# A minibinder against an Rrf2 family transcriptional regulator

An arginine near the start of a helix, with a phenylalanine beside it, marks the site on this Rrf2 family transcriptional regulator from Bacillota. All structures and binding outcomes here are computed, and none has been tested experimentally.

Target sequence: MVITLETDYAVRIMEVLATENSKVDARTIAEKAMVTQRFTLKILHKLVTAGLVVSFKGAHGGYTLAKASEQITLLEVIEAVEGPYMFSRCQQKAYSCDHSGTSSCRFHEIYNEVTVLVRDKLSSYTFADVLPQGRGSVGSNEESAPKNSVKA

Starting 93-residue binder: DEDEEEEEMRKKYKEKRKKMKEKFEKKFKEAGMSEDDYEEFINLNMGEDEEYEDFYRELGIDIDDFDDVMEKDFKMMEKMVKRMIEQHKKRRQ

Structure prediction before any mutation:
């Protein structure tokens, strides 16, 4: 369960769009996200297909968030790139679990509970929560609670 | 006919891409990075030879601009590789 390189850059691209808060062309997005234009366009396509980004055509075209940054969850961006999150392979379509050949498997139930916990946690963060005001700081004083006194 | 000019251009781009792939592969090897890391990097940033021009055309990028876009991407890839190597070295310390 490792976030891919593609997902890391998708998060960066969304950060750029949320920070600019306006229409931005792909070249500018790629420059600010420090990735190639090809990579940027590939990711933007996935984000548009997922309904998280809107594209505008023409000489003054570009991209913008499809909805407010506080309405876009981290889970949505991850799933736009990776597909539905699942903790275990046995939760994917029909799987191949076979402990006893029964319709009920305790390990399947346990893994589903873990999946729900992870999905709930990832959906509790929006792009307004994790971005522009923060820095990827491992440092000194993290904001203890998800929602704290950042309004100062 | 017109297809011959396109084939010549494809051959040119394919050769440029080959040279850049060789350059980055060498840098990855010298830094002690895995072949899986190299392949992921190339796949995401360059893709396959037969699909790169279709990708740009599908996005409406003029064929006359392919050279410029490709060259800018190669320069960005050099920056990305430099960062990746630096990060890799820090992990080994």
């Amino acid at each position: 369960m490792v976030i891919t390189l593609e997902t890391d850059y998708a998060v960066r691209i969304m950060e750029v769009l949320a920070t600019e808060n306006s229409k931005v062309d792909a070249r500018t997005i790629a420059e600010k996200a420090m990735v190639t234009q090809r990579f940027t366009l590939k990711i933007l396509h996935k984000l548009v297909t997922a309904g998280l980004v809107v594209s505008f055509k023409g000489a003054h075209g570009g991209y913008t968030l499809a909805k407010a940054s506080e309405q876009i969850t981290l889970l949505e961006v991850i799933e736009a790139v990776e597909g539905p999150y699942m903790f275990s392979r046995c939760q994917q379509k029909a799987y191949s679990c076979d402990h006893s050949g029964t319709s009920s498997c305790r390990f399947h139930e346990i893994y589903n509970e873990v999946t729900v916990l992870v999905r709930d946690k990832l959906s509790s963060y929006t792009f307004a929560d994790v971005l522009p005001q923060g820095r990827g700081s491992v440092g000194s004083n993290e904001e203890s609670a998800p929602k704290n006194s950042v309004k100062a | 006919d017109e297809d011959e000019e396109e084939e010549e251009m494809r051959k040119k781009y394919k050769e440029k891409r080959k040279k850049m792939k060789e350059k980055f592969e060498k840098k990855f090897k010298e830094a002690g990075m895995s072949e899986d890391d190299y392949e992921e990097f190339i796949n995401l940033n360059m893709g396959e030879d037969e699909e790169y021009e279709d990708f740009y055309r599908e996005l409406g990028i003029d064929i006359d601009d392919f050279d410029d876009v490709m060259e800018k991407d190669f320069k960005m890839m050099e920056k990305m590789v430099k960062r990746m190597i630096e990060q890799h070295k820090k992990r080994r310390q």

Binder helix 2 meets target L5, E6 and F39, helix 3 faces target R38, L41 and K42, and helix 4 follows the target's M34–T36 loop. Each trial edits the reference, the best binder so far.

## The basic face and the adjoining loop

Trial 1 makes L59F, at a leucine touching target L41, and K72E, at a lysine near target R27. Carrying both, the binder is predicted to bind better and becomes the reference. F59 reaches target H45 as well as L41, while E72 forms a salt bridge with R27 and a hydrogen bond with Q37. Wider coverage and relief of charge repulsion may both contribute.

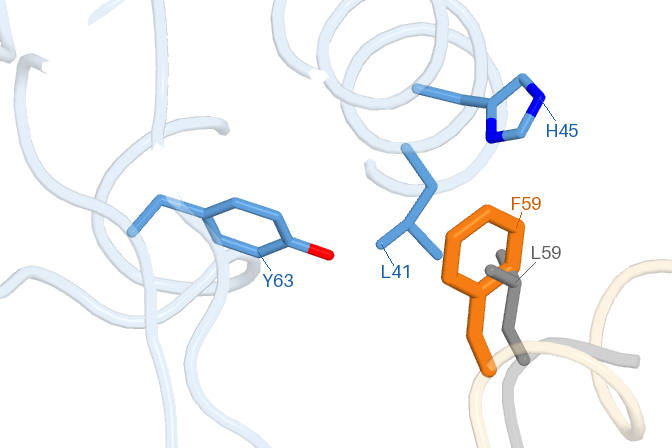
L59F beside target L41, H45 and Y63; close-ups show old side chains gray, new ones orange and target residues blue. Here and below, any dashes link polar atoms that lie close in one sampled model; the text follows the consensus of the predictions, so the two can differ.

Trial 2 combines E51Q, F55D, E72W and D73E. Binder E51 pairs with target R38, F55 lies against R38, L41 and K42, and E72 engages R27 and Q37. Binder D73 touches target T36 and hydrogen-bonds to the backbone of Q37 and R38. The variant is a comparable predicted binder and is not kept. Salt bridges at 51 and 72 disappear, but D55 pairs with target R38 and K42, W72 spreads over R27, A30 and E31, and E73 preserves the backbone bonds. Gains and losses plausibly cancel.

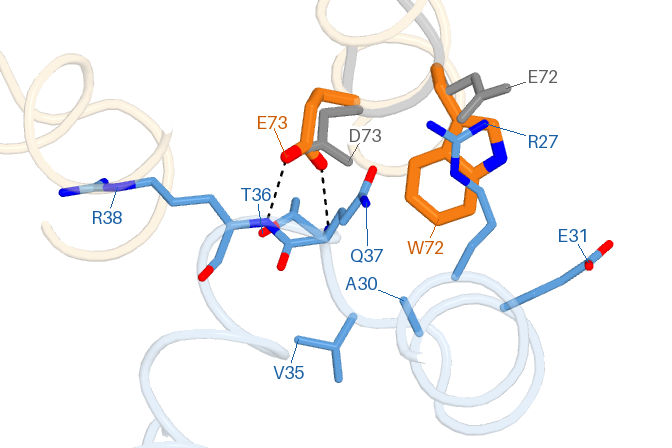
E72W and D73E with target R27, A30, E31 and T36–R38.

Trial 3 makes L44E, E58K, D73L and R83Y. Binder L44 rests on target L5, E6 and F39, E58 grazes H45, D73 holds the backbone, and R83 contacts M34. The computed result is a large loss, with no reliable placement of the binder. Charge in a largely nonpolar patch and removal of the carboxylate at 73 are both plausible causes.

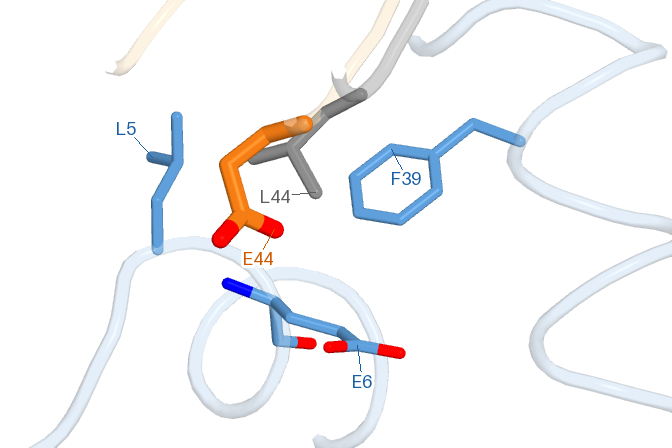
L44E, overlaid on the reference pose, with target L5, E6 and F39.

Trial 4 makes E40F, Y56R, F59H and E72K, whose original residues touch target L5, R38, L41/H45 and R27/Q37, respectively. Predicted binding worsens. F40 and R56 make no lasting contact, H59 keeps the same partners, and K72 again faces target R27. Added positive charge probably suits this basic surface poorly.

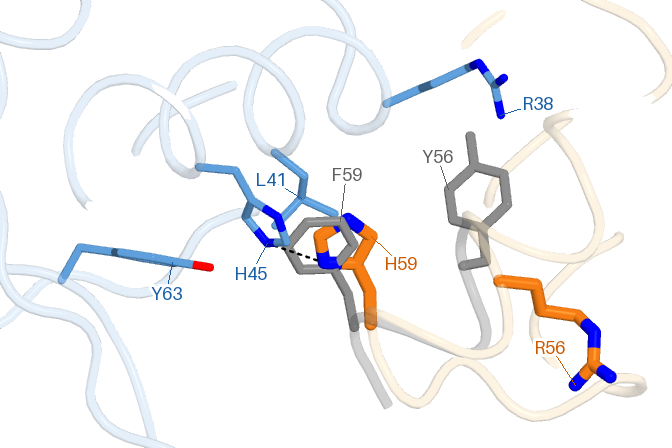
F59H and Y56R with target R38, L41 and H45.

Trial 5 combines E40K, G47A, E51Q and D73G. Binder E40 touches target L5, while G47 brushes R38, E51 pairs with it and D73 bonds to its backbone. These edits likely disfavor complex formation strongly, and no dependable pose emerges. Three acids vanish together, so the loss cannot be assigned to one.

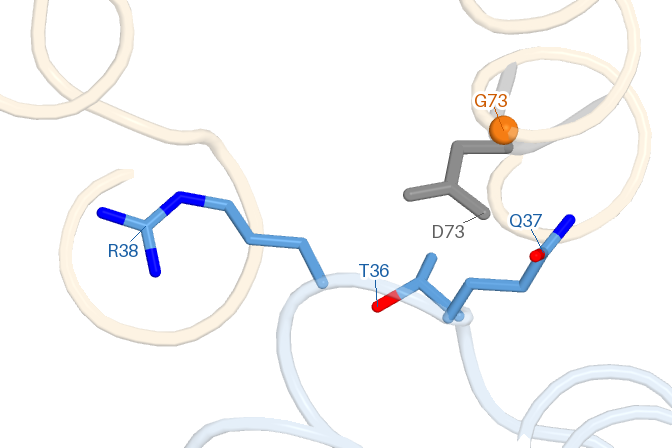
D73G, overlaid on the reference pose, with target T36, Q37 and R38.

## The nonpolar patch and its rim

Trial 6 pairs E48S, at a loop residue without stable target contact, with M80F, at a methionine against target Y9 and V35. With these edits, predicted binding is greatly impaired and the binder's placement is uncertain. M80F is the likelier cause, since a rigid ring may not fit where methionine bends.

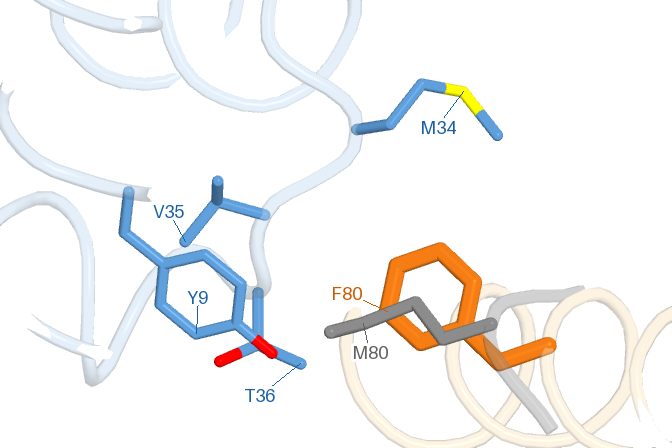
M80F with target Y9, M34, V35 and T36.

Trial 7 makes L44Y, F55V, M77E and M80F. The original residues cover target L5/E6/F39, R38/L41/K42, T36 and Y9/V35, respectively. The variant is a far weaker predicted binder, without a credible pose. Because M80F recurs, the result says little about the other edits.

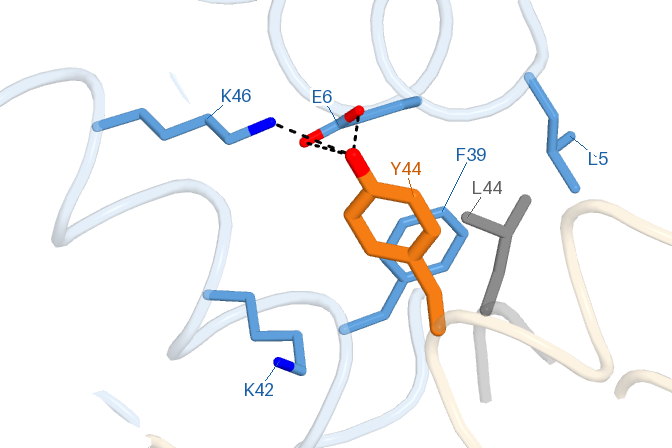
L44Y with target L5, E6, F39 and K42.

Trial 8 combines N45M, F55D, E58Q and R83H. Binder N45 hydrogen-bonds to target T36, F55 covers R38, L41 and K42, and E58 grazes H45. Binder R83 contacts target M34, close to the like-charged R12. The result is a predicted gain, and all four edits enter the reference. M45 lies against target Y9 and F39, D55 pairs with R38 and K42, and H83 keeps touching M34. Q58 has no lasting contact here, and binder E51 loses its salt bridge. Nonpolar burial and better charge matching are plausible reasons, though neither is isolated.

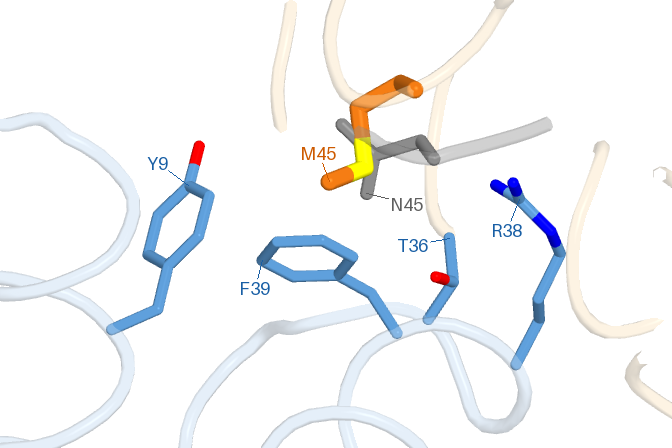
N45M with target Y9, T36, R38 and F39.

Trial 9 makes E40A, E72K, D73P and M80Y. Binder E40 now hydrogen-bonds to the backbone of target L5, E72 and D73 keep their polar partners, and M80 touches Y9, M34 and V35. Modelled binding worsens sharply, leaving no trustworthy pose. Lost hydrogen bonds, charge repulsion, a proline within a helix and a ring at 80 could each contribute.

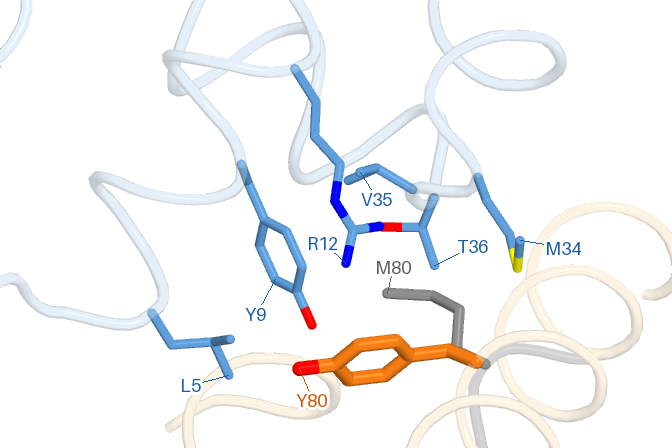
M80Y, overlaid on the reference pose, with target Y9, M34 and V35.

## Around the target's backbone and arginine

Trial 10 pairs E40Y with D73K, replacing acids that bond to the target backbone at L5 and at Q37/R38. The pair likely disfavors complex formation heavily, and the pose is unresolved. Backbone NH groups at the start of a helix suit a carboxylate, which lysine probably cannot replace, although E40Y may share responsibility.

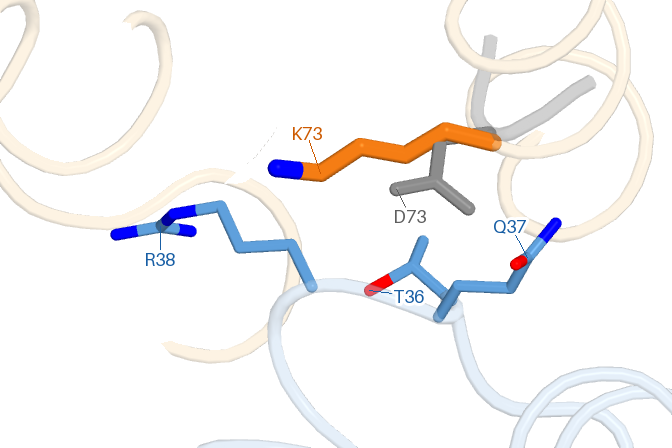
D73K, overlaid on the reference pose, with target T36, Q37 and R38.

Trial 11 makes Y13L, away from the interface, I61M, at a contact with target L41, and V69M, at a contact with Q37. Carrying these, the binder improves in predicted binding and becomes the reference. L13 and M61 make no lasting contact, whereas M69 spans target Q37, R38 and L41. Binder F59 and M70 also meet R38, and E51 regains its salt bridge, though F59 leaves H45. Closer enclosure of the arginine may explain the gain.

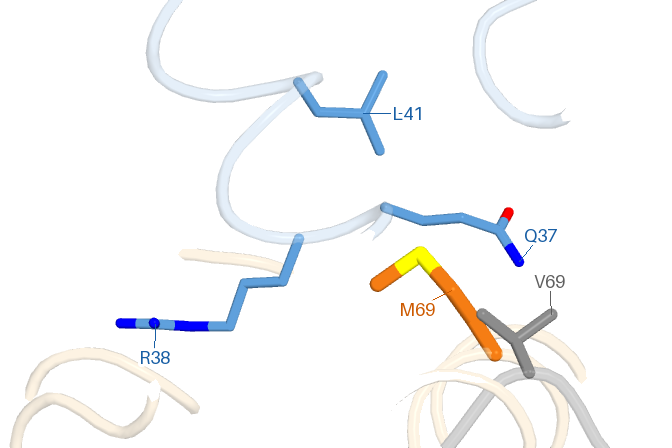
V69M with target Q37, R38 and L41.

## Helix 2 and the aromatic pair

Trial 12 combines F41Y, L44T and M80Q. Binder F41 touches target L5 and Y9, L44 covers L5, E6, Y9 and F39, and M80 meets Y9, M34 and V35. The variant is a weaker predicted binder. Y41 only skims its partners, T44 loses target E6, and Q80 trades nonpolar contacts for a hydrogen bond to the M34 backbone. The patch appears to prefer nonpolar cover.

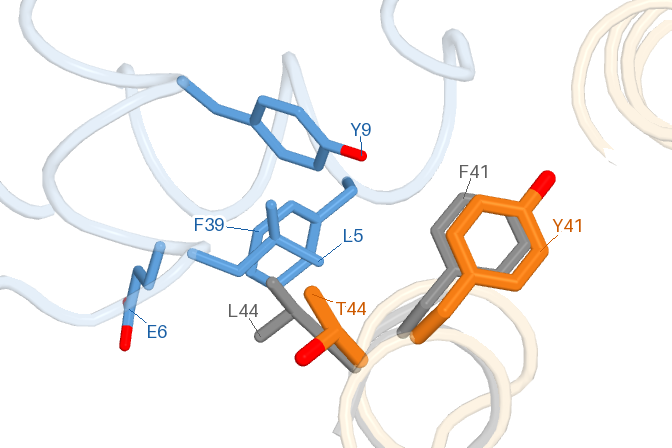
L44T and F41Y with target L5, E6, Y9 and F39.

Trial 13 makes L44N, at the same leucine, and M69V, at the methionine spanning target Q37, R38 and L41. The computed result is a large loss. N44 keeps target L5 and gains a backbone hydrogen bond with Y9 but gives up E6 and F39, while V69 reaches only Q37. Binder E40 and F41 also leave L5. New polar contacts apparently fail to offset the lost packing.

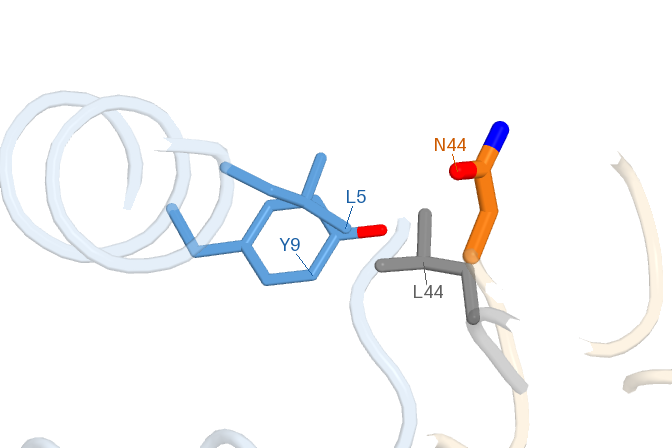
L44N with target L5 and Y9, the reference binder overlaid on the new pose.

## Helices 3 and 4 along the basic face

Trial 14 combines E40S, M70F, D73N and M76F. Binder E40 and D73 bond to the target backbone, M70 touches R38, and M76 lines M34–T36. Predicted binding falls steeply, with no convincing pose. Asparagine's similar shape may not substitute for aspartate's charge, but the new rings and E40S confound that reading.

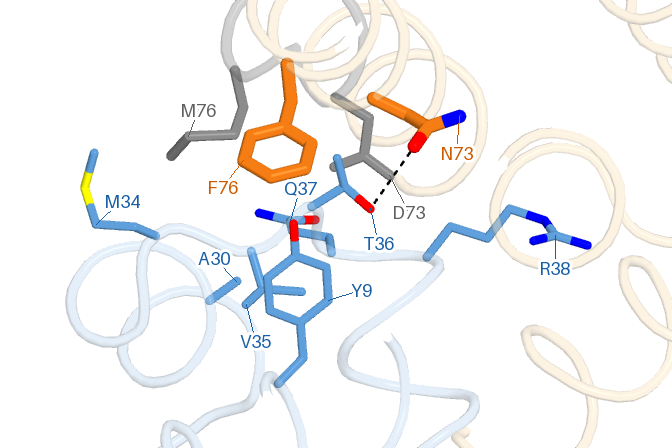
M76F and D73N with target Y9 and M34–R38.

Trial 15 makes D55N, E72D and D73V, at acids engaging target R38/K42, R27/Q37 and the Q37/R38 backbone, respectively. The edits likely disfavor complex formation strongly, and the binder cannot be placed reliably. Removing two charges and shortening a third side chain probably disrupts these polar contacts.

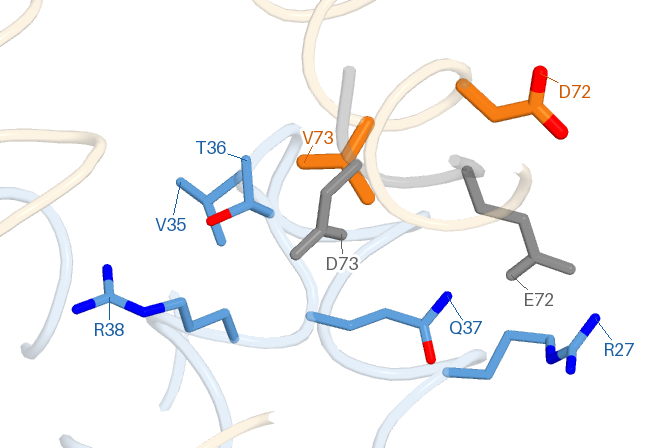
D73V and E72D, overlaid on the reference pose, with target R27, Q37 and R38.

Trial 16 pairs F59R, at a ring against target R38, L41 and K42, with K79N, which has no stable target partner. With both, predicted binding is impaired. R59 retains only target L41, and the salt bridges from binder E51 to R38 and D55 to K42 disappear. Repulsion from the basic face is a likely reason.

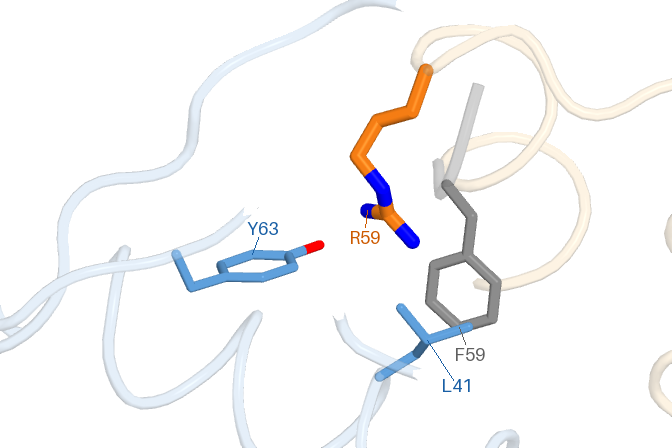
F59R with target L41 and Y63, the reference binder overlaid on the new pose.

## What the target asks of a binder

The best design comes from trial 11 and carries Y13L, N45M, F55D, E58Q, L59F, I61M, V69M, K72E and R83H. Its modelled interface is confident, and its predicted binding is far better than the starting binder's.

Final sequence: DEDEEEEEMRKKLKEKRKKMKEKFEKKFKEAGMSEDDYEEFINLMMGEDEEYEDDYRQFGMDIDDFDDMMEEDFKMMEKMVKHMIEQHKKRRQ

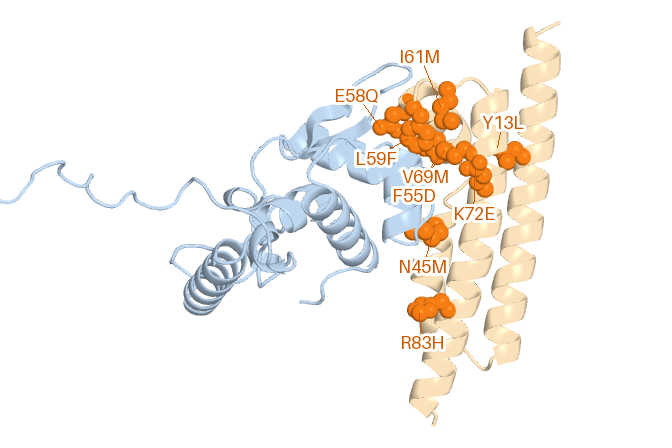
The final complex, with the target pale blue, the binder pale orange and changed side chains as orange spheres.

The predictions favor nonpolar binder residues F41, L44, M45 and M80 over the patch formed by target L5, Y9 and F39, with M76 and M77 along the M34–T36 loop. Around target R38, they favor both charge and packing: acids at binder 51 and 55, with Y52, F59, M69 and M70 alongside. Binder E72 complements target R27, and E40 bonds to the L5 backbone. Binder position 73 appears to need a carboxylate for the Q37/R38 backbone, since glutamate is the only replacement seen without a large predicted loss.

The predictions disfavor aromatic rings at binder 80, polar replacements for L44, and positive charge at 59, 72 or 73. Every trial changes several residues, so each preference remains an inference.